Our target is a DUF192 domain-containing protein from Acidobacteriota. The site we are looking at is built mostly from strands and loops, with a helix at one edge, and it mixes charged side chains with hydrophobic ones.

Here is the target: MKVSVRNQTRNAVLGDAVEVADTSEKRRVGLLKHVRLEPGSGLWITPCESVHTFFMKFPIDLVYIDKKRKVRKVRNAVPAWRLSACLTAHSILELPAGTAKKTGTQAGDELLIETLS

And here is the starting binder, an antibody Fv: VH: EVQLLESGGGLVQPGGSLRLSCAASGFTFSSYDMSWVRQAPGKGLEWVSSIEDGLLDTYYADSVKGRFTISRDNSKNTLYLQMNSLRAEDTAVYYCARADLEGDDGGNDGLVWGQGTTVTVSS VL: QAVLTQPASLSASPGASASLTCTLRSGIDVGFKIIYWYQQKPGSPPQYLLRYFPVPTKQQGSGVPSRFSGSKDASANAGILLISGLQSEDEADYYCMIIHDKQYVFGGGTKLTVL

The two are predicted to dock like this:
């Protein structure tokens, strides 16, 4: 299943082909089989407040959001072999490195996540 | 080098109030989530409250909601806990804690703890 | 109903190994949780020992001996703190912690006695 993710506060698109990881298998696999993320792609992991990037092949942006889709924390260009958590998060967006910076996405921003037909 | 120094504990009657302070040094205070964790005599650790570094949102354990208020003053590097309507069950050592949830294989992670301040609620 | 369950006590001999468990409530998968461990000696605040990821890389807290290590037992839905080569100074209370539902959640603690 794919979703589009828009930053309504900044009037910017974070991704238009973001995959959803909402089962234990999908959440465990994450991006480990990927060699890169294309612009507009990504992974929305839900529910989730903690991730690691062990065995990743490329850096990613981490955007932590709560149940109301408000951004709680942003980590830019997180390299492989890292750990990250956010106490107040309900889910995490994993996006191409640089996406948050290019869109000005930061804590407090409100996101719209819509299923693609 | 990180230091967290709690103060403001003491003996208080049920229904009374106390304000705890935690003076922080050795790190950029405004960049970290801060928490209070308590330990009743002979009991385990119980998380009480947290305050975020960015949006300053506050979170409370169910046992203290409506009675306790966490706050911070980043200009003074100080964390506070205002405790109202105190009960015997609030008797504990109260620890100030800094949260560091980001890291790699080389960092200090988890909670960094102060020395604690003792609150006794007794008639 | 407890989110984290630890045995109340554990005894082991000097030089032996101790395996301290931290079992997560049904519905919370240990595979998706970072398990944090703290040591507390009488009269002192807790001290961070280590945390465990789902992969073999791990990091000790400052001054923590290498004989402390973490792992997980997926079949038991539990985090594990392993202390090898037990010494009398390892006698302490040990707490596990996770982040769950916007809270830091502690286990009840295990008192380790070194006989």
């Amino acid at each position: 299943m794919k979703v589009s993710v828009r930053n309504q506060t900044r009037n910017a698109v974070l991704g238009d082909a973001v995959e959803v990881a909402d089962t234990s298998e999908k959440r465990r696999v994450g991006l480990l089989k990927h060699v890169r993320l294309e612009p507009g792609s990504g992974l929305w992991i839900t529910p989730c407040e903690s991730v690691h990037t062990f065995f990743m092949k490329f850096p990613i942006d981490l955007v932590y959001i709560d149940k109301k889709r408000k951004v709680r924390k942003v980590r830019n260009a997180v390299p492989a072999w890292r750990l990250s958590a956010c106490l107040t998060a309900h889910s995490i967006l994993e996006l191409p490195a640089g996406t948050a910076k290019k869109t000005g996405t930061q804590a407090g921003d409100e996101l719209l996540i819509e299923t693609l037909s | 080098e990180v230091q967290l120094l709690e103060s403001g504990g003491g003996l208080v009657q049920p229904g009374g109030s106390l304000r705890l302070s935690c003076a922080a040094s050795g790190f950029t205070f405004s960049s970290y989530d801060m928490s209070w964790v308590r330990q009743a005599p002979g009991k385990g650790l119980e998380w009480v409250s947290s305050i975020e570094d960015g949006l300053l949102d506050t979170y409370y354990a169910d046992s203290v909601k409506g009675r306790f208020t966490i706050s911070r003053d980043n200009s003074k590097n100080t964390l506070y806990l205002q405790m109202n309507s105190l009960r015997a069950e609030d008797t504990a050592v109260y620890y100030c804690a800094r949260a560091d949830l980001e890291g790699d294989d080389g960092g200090n992670d988890g909670l960094v703890w102060g020395q604690g301040t003792t609150v006794t609620v007794s008639s | 109903q407890a989110v984290l369950t630890q045995p109340a006590s554990l005894s082991a001999s000097p030089g032996a190994s101790a395996s301290l468990t931290c079992t997560l409530r049904s519905g919370i998968d240990v595979g998706f949780k970072i398990i944090y461990w703290y040591q507390q000696k009488p009269g002192s605040p807790p001290q961070y020992l280590l945390r465990y990821f789902p992969v073999p890389t791990k990091q000790q807290g400052s001054g923590v001996p290498s004989r402390f290590s973490g792992s997980k037992d997926a079949s038991a839905n539990a985090g594990i703190l392993l202390i090898s080569g037990l010494q009398s100074e390892d006698e302490a209370d040990y707490y596990c912690m996770i982040i769950h539902d916007k809270q830091y959640v502690f286990g009840g603690g295990t008192k380790l006695t070194v006989l």

Every structure I describe, and every effect on binding, is a computational prediction rather than a measurement. Binder residues carry H: for the heavy chain or L: for the light, target residues have no prefix, and numbering is sequential along each chain.

In the starting model, CDR-H2 faces R72 and T88, CDR-H3 runs along the strand from R82 to A85, and the light chain covers E49, H52, F54, L87 and the helix. We compare each mutant with the best design so far, which I call the incumbent.

We begin with two swaps together, H:L55W in CDR-H2 and L:F53I in CDR-L2. They are predicted to make the binder far less potent than the start. The leucine lies against A107 and G108, and the phenylalanine against L83, but the mutant cannot be placed reliably on the target. Tryptophan may be too bulky, or isoleucine may cover too little surface, and we cannot separate the two effects.

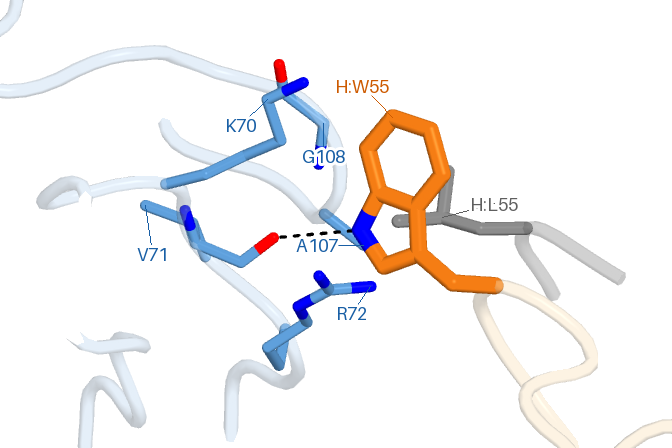
H:L55W beside K70, V71, R72, A107 and G108, with the old side chain gray, the new one orange and target residues blue. In every panel, a dashed line is a polar contact in that particular model; a bond that most other predictions lack is treated as absent in the text.

Following H:D57Q, in CDR-H2, the complex shows severely impaired predicted binding. The aspartate forms a salt bridge with R72, whereas the glutamine version has no trustworthy pose. An amide can still make hydrogen bonds, so the likely loss is the negative charge facing that arginine.

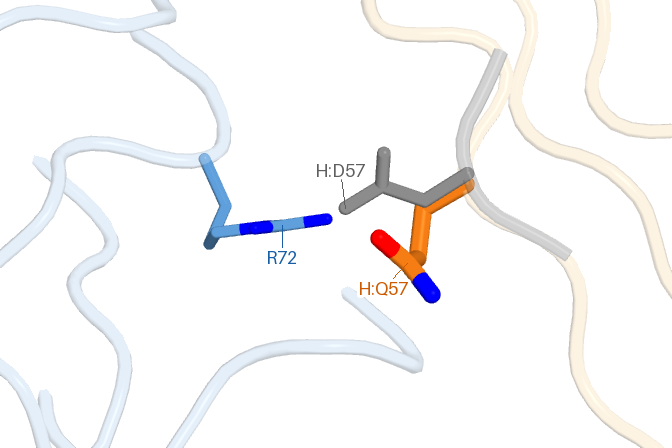
H:D57Q beside target R72.

L:Q103L, in CDR-L3, appears to compromise modelled binding badly. The glutamine only grazes L87, and with leucine the placement of the binder becomes uncertain. So faint a contact does not explain so large an effect.

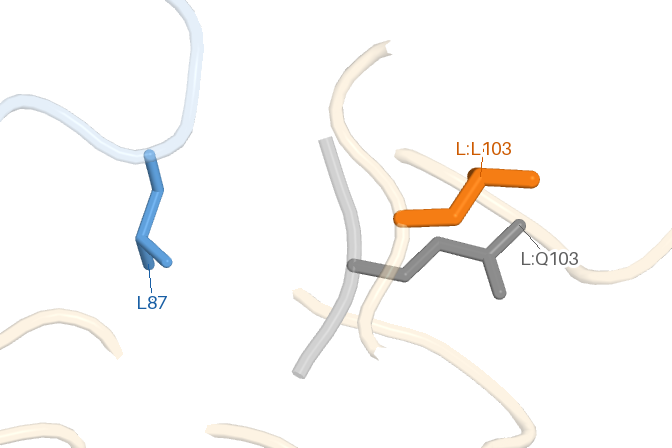
L:Q103L beside target L87.

With L:I99H, in the same loop, the predicted association seems to deteriorate. Isoleucine rests against E49 and L87, and there is no dependable picture of the histidine's contacts. My inference is that a flat, polar ring suits L87 less well than a branched hydrocarbon does.

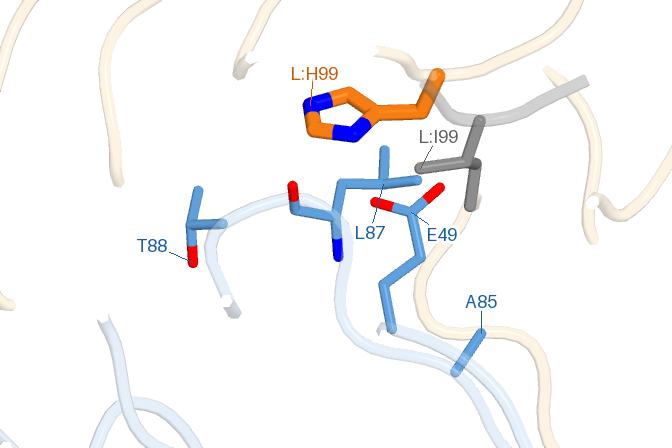
L:I99H with target E49, A85, L87 and T88.

Back in CDR-H2, H:E52D is expected to leave the binder less potent than the incumbent. The glutamate makes a salt bridge with R72 while both touching T88 and hydrogen bonding to it. Aspartate gives no settled pose. It keeps the charge but is one methylene shorter, which suggests that reach matters here.

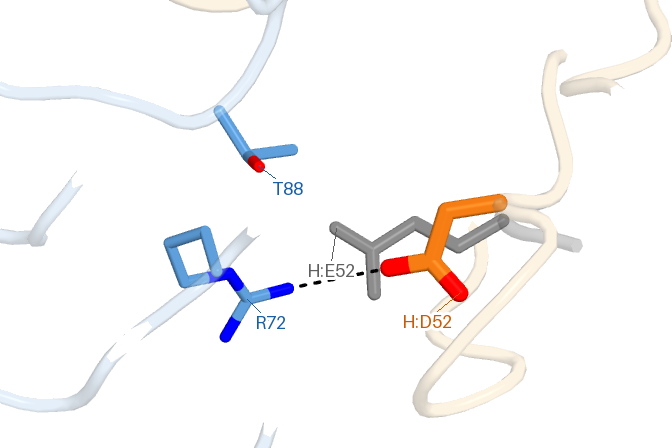
H:E52D with target R72 and T88.

After L:I34D, in CDR-L1, computed binding is greatly impaired. Isoleucine sits against S50, and the mutant's arrangement on the target is unresolved. A carboxylate is costly to take out of water, and this spot probably offers it little in return.

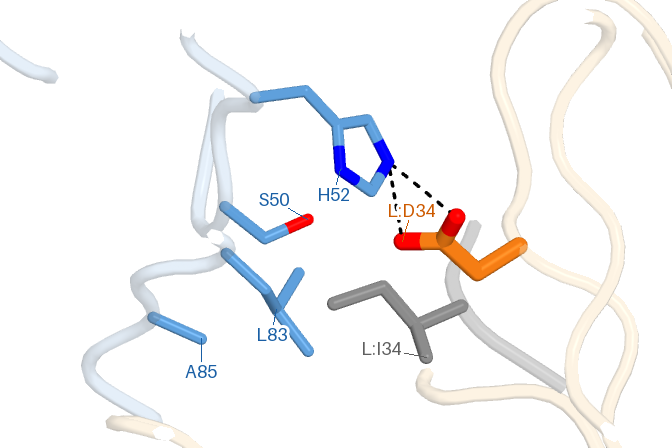
L:I34D with target S50, H52, L83 and A85.

L:P54V, in CDR-L2, appears to give predicted binding a large boost. Proline contacts H52 alone, while valine keeps H52 and also reaches F54. A branched hydrophobic side chain is a natural partner for those rings, and removing proline's backbone constraint may help the loop settle against them. This mutant becomes the incumbent.

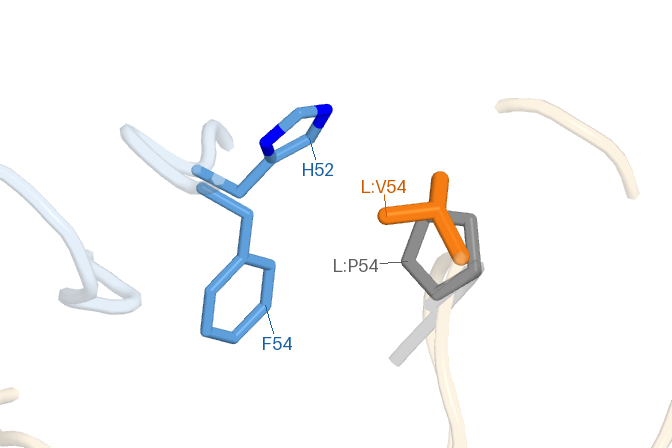
L:P54V with target H52 and F54.

With H:L55N, in CDR-H2, the modelled association seems to deteriorate sharply. Leucine lies on A107 and G108, while asparagine leaves us without a credible pose. This time the position changes alone. Together with the tryptophan mutant, that is consistent with a preference for a medium-sized hydrophobic side chain.

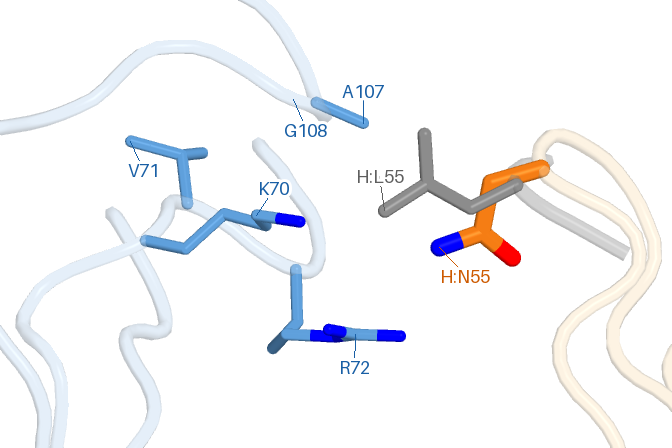
H:L55N, laid onto the earlier design's pose, with target K70, V71, R72, A107 and G108.

H:G103S, in CDR-H3, is predicted to render the binder more potent than the incumbent. Glycine makes a backbone-to-backbone hydrogen bond with L83. Serine keeps it, adds another hydrogen bond to the L83 backbone, and packs against that residue. Next door, H:E102 regains a salt bridge with K73 seen in the starting model. A small hydroxyl seems able to use the strand's spare bonding capacity without displacing the loop. We carry the serine forward alongside L:V54.

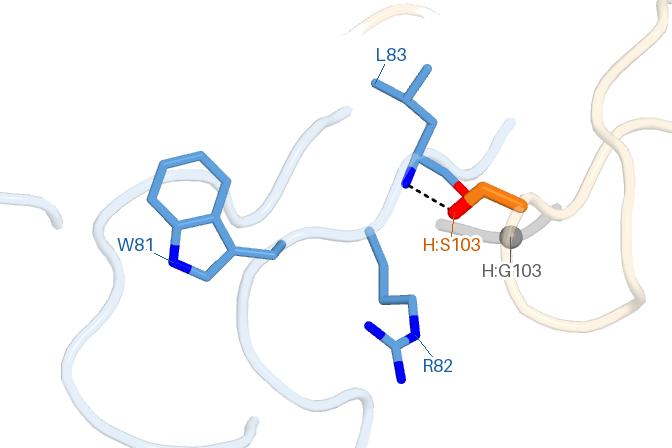
H:G103S with target W81, R82 and L83.

Following H:G54K in CDR-H2 together with H:E102D in CDR-H3, the complex shows improved predicted binding. The glycine has no steady contact, and the lysine merely brushes A107. Aspartate retains the glutamate's salt bridges with K73 and R75 and its hydrogen bond to S84, though its packing narrows to R75 alone. Meanwhile H:L55 gains contact with R72. The shorter acid may hold the same partners with less flexibility, or the lysine may adjust CDR-H2. Neither can claim the credit alone, and both join the incumbent.

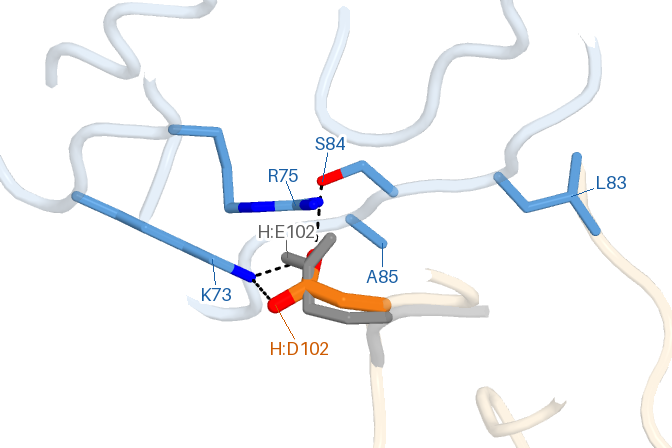
H:E102D with target K73, R75, L83, S84 and A85.

L:R51Y, a framework swap, appears to compromise computed binding. Arginine and tyrosine both lean on L83, and in the mutant L:I34 picks up L83 as well. The contacts therefore do not account for the decline, and the arginine stays.

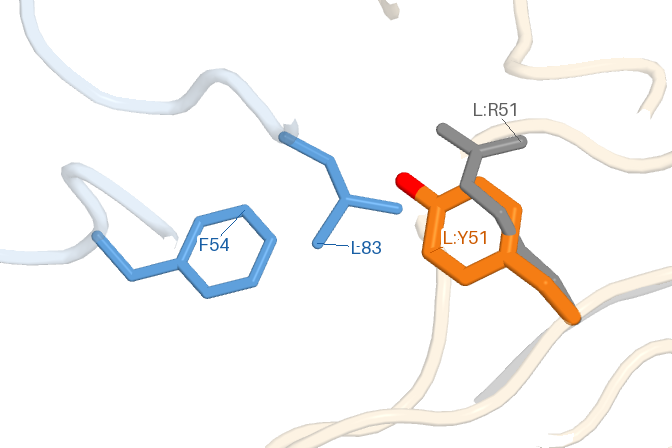
L:R51Y with target F54 and L83.

With H:S103R, in CDR-H3, the predicted association seems to fall off steeply. Serine's hydrogen bonds to L83 disappear, including the one between backbones, and arginine only skims R75 and L83. The salt bridges rearrange too: H:D102 loses K73 and H:D104 loses R75, while H:D33 and H:D53 take up K73. Glycine and serine both permit the backbone pairing, so a long, positive side chain near this basic patch probably pushes the loop out of place.

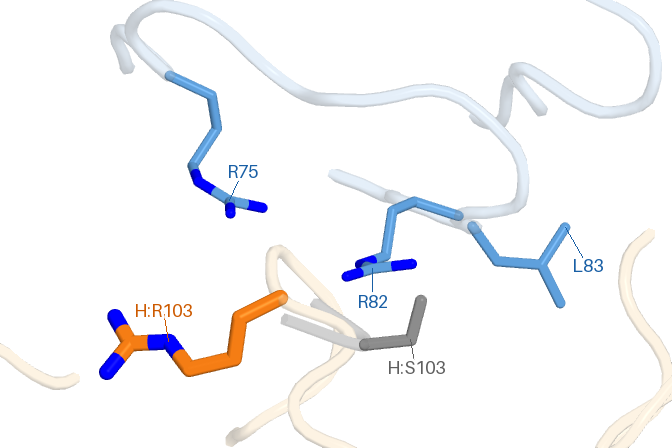
H:S103R with target R75, R82 and L83.

H:D57I, in CDR-H2, is expected to make the binder less potent than the incumbent. The salt bridge with R72 gives way to a glancing touch. The neighbours suffer as well, with H:E52 no longer packing against T88, nor H:L55 against R72. Both a polar and a hydrophobic replacement have now fared worse, which points to the charge as what this position supplies.

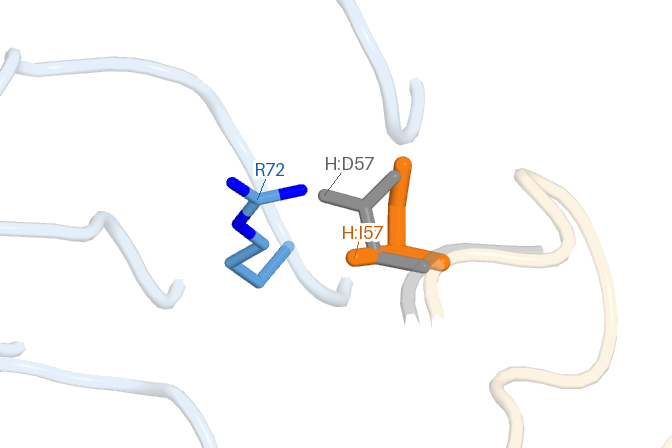
H:D57I beside target R72.

After H:Y59Q, also in CDR-H2, modelled binding is essentially unchanged. Tyrosine rests on T88, glutamine hardly reaches it, and H:L55 again loses its contact with R72. Those contacts apparently contribute little in this setting. With no clear gain, the incumbent stands.

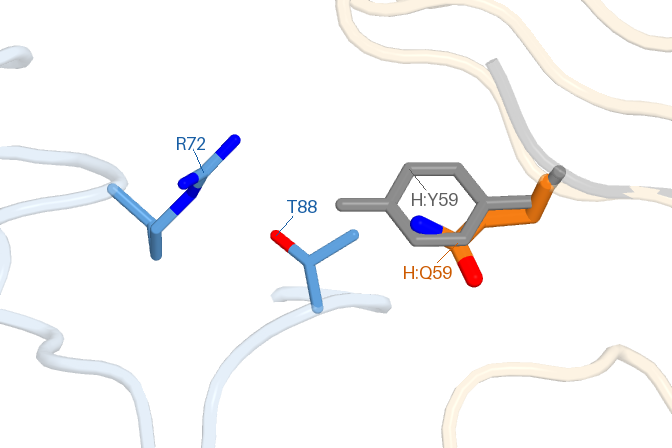
H:Y59Q with target R72 and T88.

The pair H:D104T in CDR-H3 and L:V55G in CDR-L2 appears to be about neutral for predicted binding. The aspartate's salt bridge with R75 is replaced by a faint contact between threonine and R82. Valine lies against F54 and F55, whereas glycine has no steady partner. Both interactions may be dispensable, although a paired change can hide offsetting effects. Neither swap is kept.

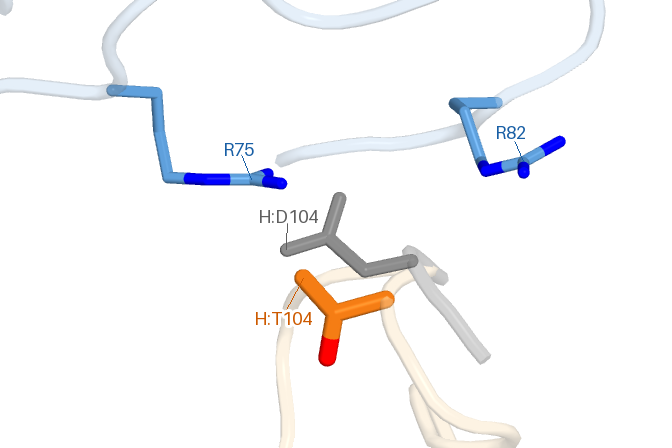
H:D104T with target R75 and R82.

With H:D104Q in CDR-H3 and L:Q103M in CDR-L3, the computed association seems to hold. H:Q104 trades the salt bridge for hydrogen bonds to R75 and the N76 backbone, and lies against V78 and P79, while H:S103 loses its packing with L83. These gains and losses may cancel. Methionine, like the glutamine it replaces, only grazes L87, so the earlier leucine result remains unexplained. We keep the incumbent.

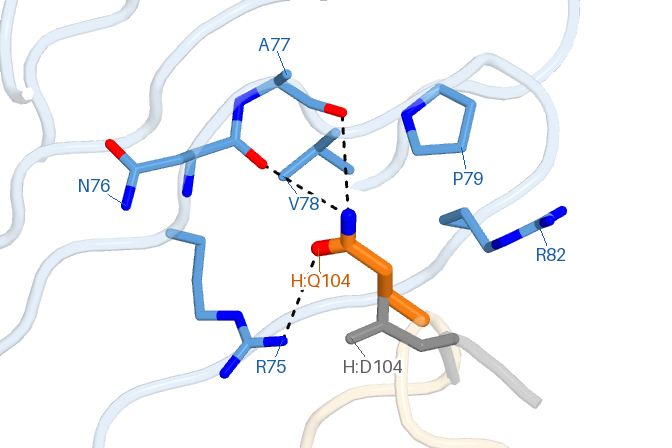
H:D104Q with target R75, N76, V78, P79 and R82.

L:K33G, in CDR-L1, is predicted to render the binder less potent than the incumbent. Lysine forms a salt bridge with E49, and glycine makes no lasting contact. The lost charge pair is the simplest explanation, though a more flexible loop could add to the cost. The lysine stays.

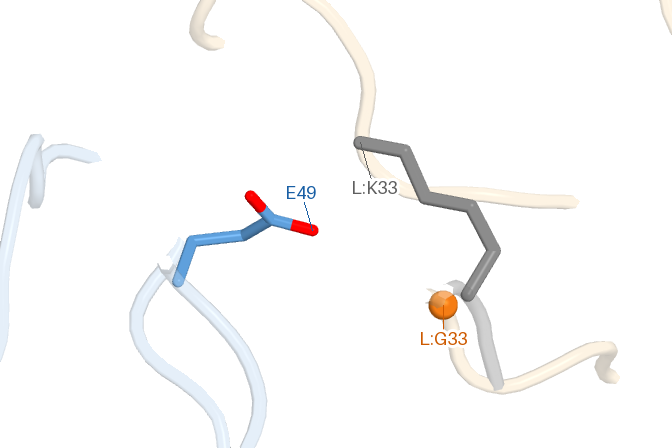
L:K33G beside target E49.

That leaves us with the best design overall, which carries L:P54V, H:G103S, H:G54K and H:E102D. Its predicted binding is far better than that of the start, and its interface is modelled with confidence.

Here is its sequence: VH: EVQLLESGGGLVQPGGSLRLSCAASGFTFSSYDMSWVRQAPGKGLEWVSSIEDKLLDTYYADSVKGRFTISRDNSKNTLYLQMNSLRAEDTAVYYCARADLDSDDGGNDGLVWGQGTTVTVSS VL: QAVLTQPASLSASPGASASLTCTLRSGIDVGFKIIYWYQQKPGSPPQYLLRYFVVPTKQQGSGVPSRFSGSKDASANAGILLISGLQSEDEADYYCMIIHDKQYVFGGGTKLTVL

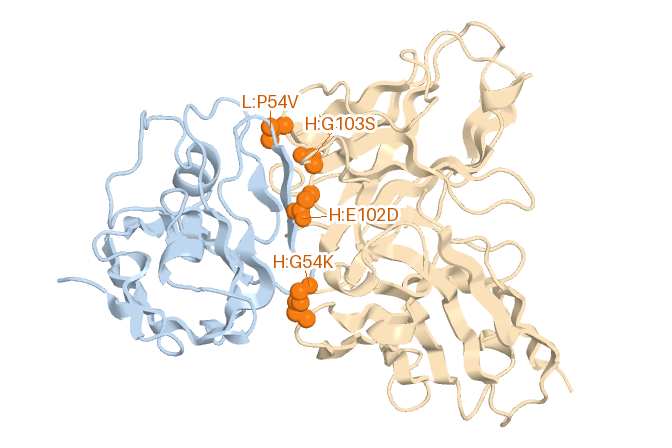
The whole final complex, with the target pale blue, the binder pale orange and the side chains that differ from the start as orange spheres.

So what does this target want from a binder? The predictions favor acids facing its basic strand. For R72, that means glutamate at H:52, where length seems to matter, and aspartate at H:57. For K73 and R75, it means an acid at H:102, with aspartate doing best in the company of H:K54. At E49 the charges are reversed, and lysine at L:33 is the preferred partner. Along L83 and A85, the models favor a CDR-H3 that pairs backbone to backbone through H:101 and H:103, with a small hydrogen-bonding serine at H:103.

Around those polar anchors, they favor moderately sized hydrophobic side chains: valine at L:54 against H52 and F54, leucine at H:55 against A107 and G108, and isoleucines at L:34 and L:99 against S50 and L87 respectively. H:59, H:104 and L:55 look more forgiving, at least in the combinations tried.

The predictions argue against removing the charge at H:57 or L:33, shortening H:E52, putting polar groups at H:55, L:34 or L:99, and placing a long basic side chain at H:103. They also disfavor tyrosine at L:51 and leucine at L:103, for reasons the contacts do not reveal.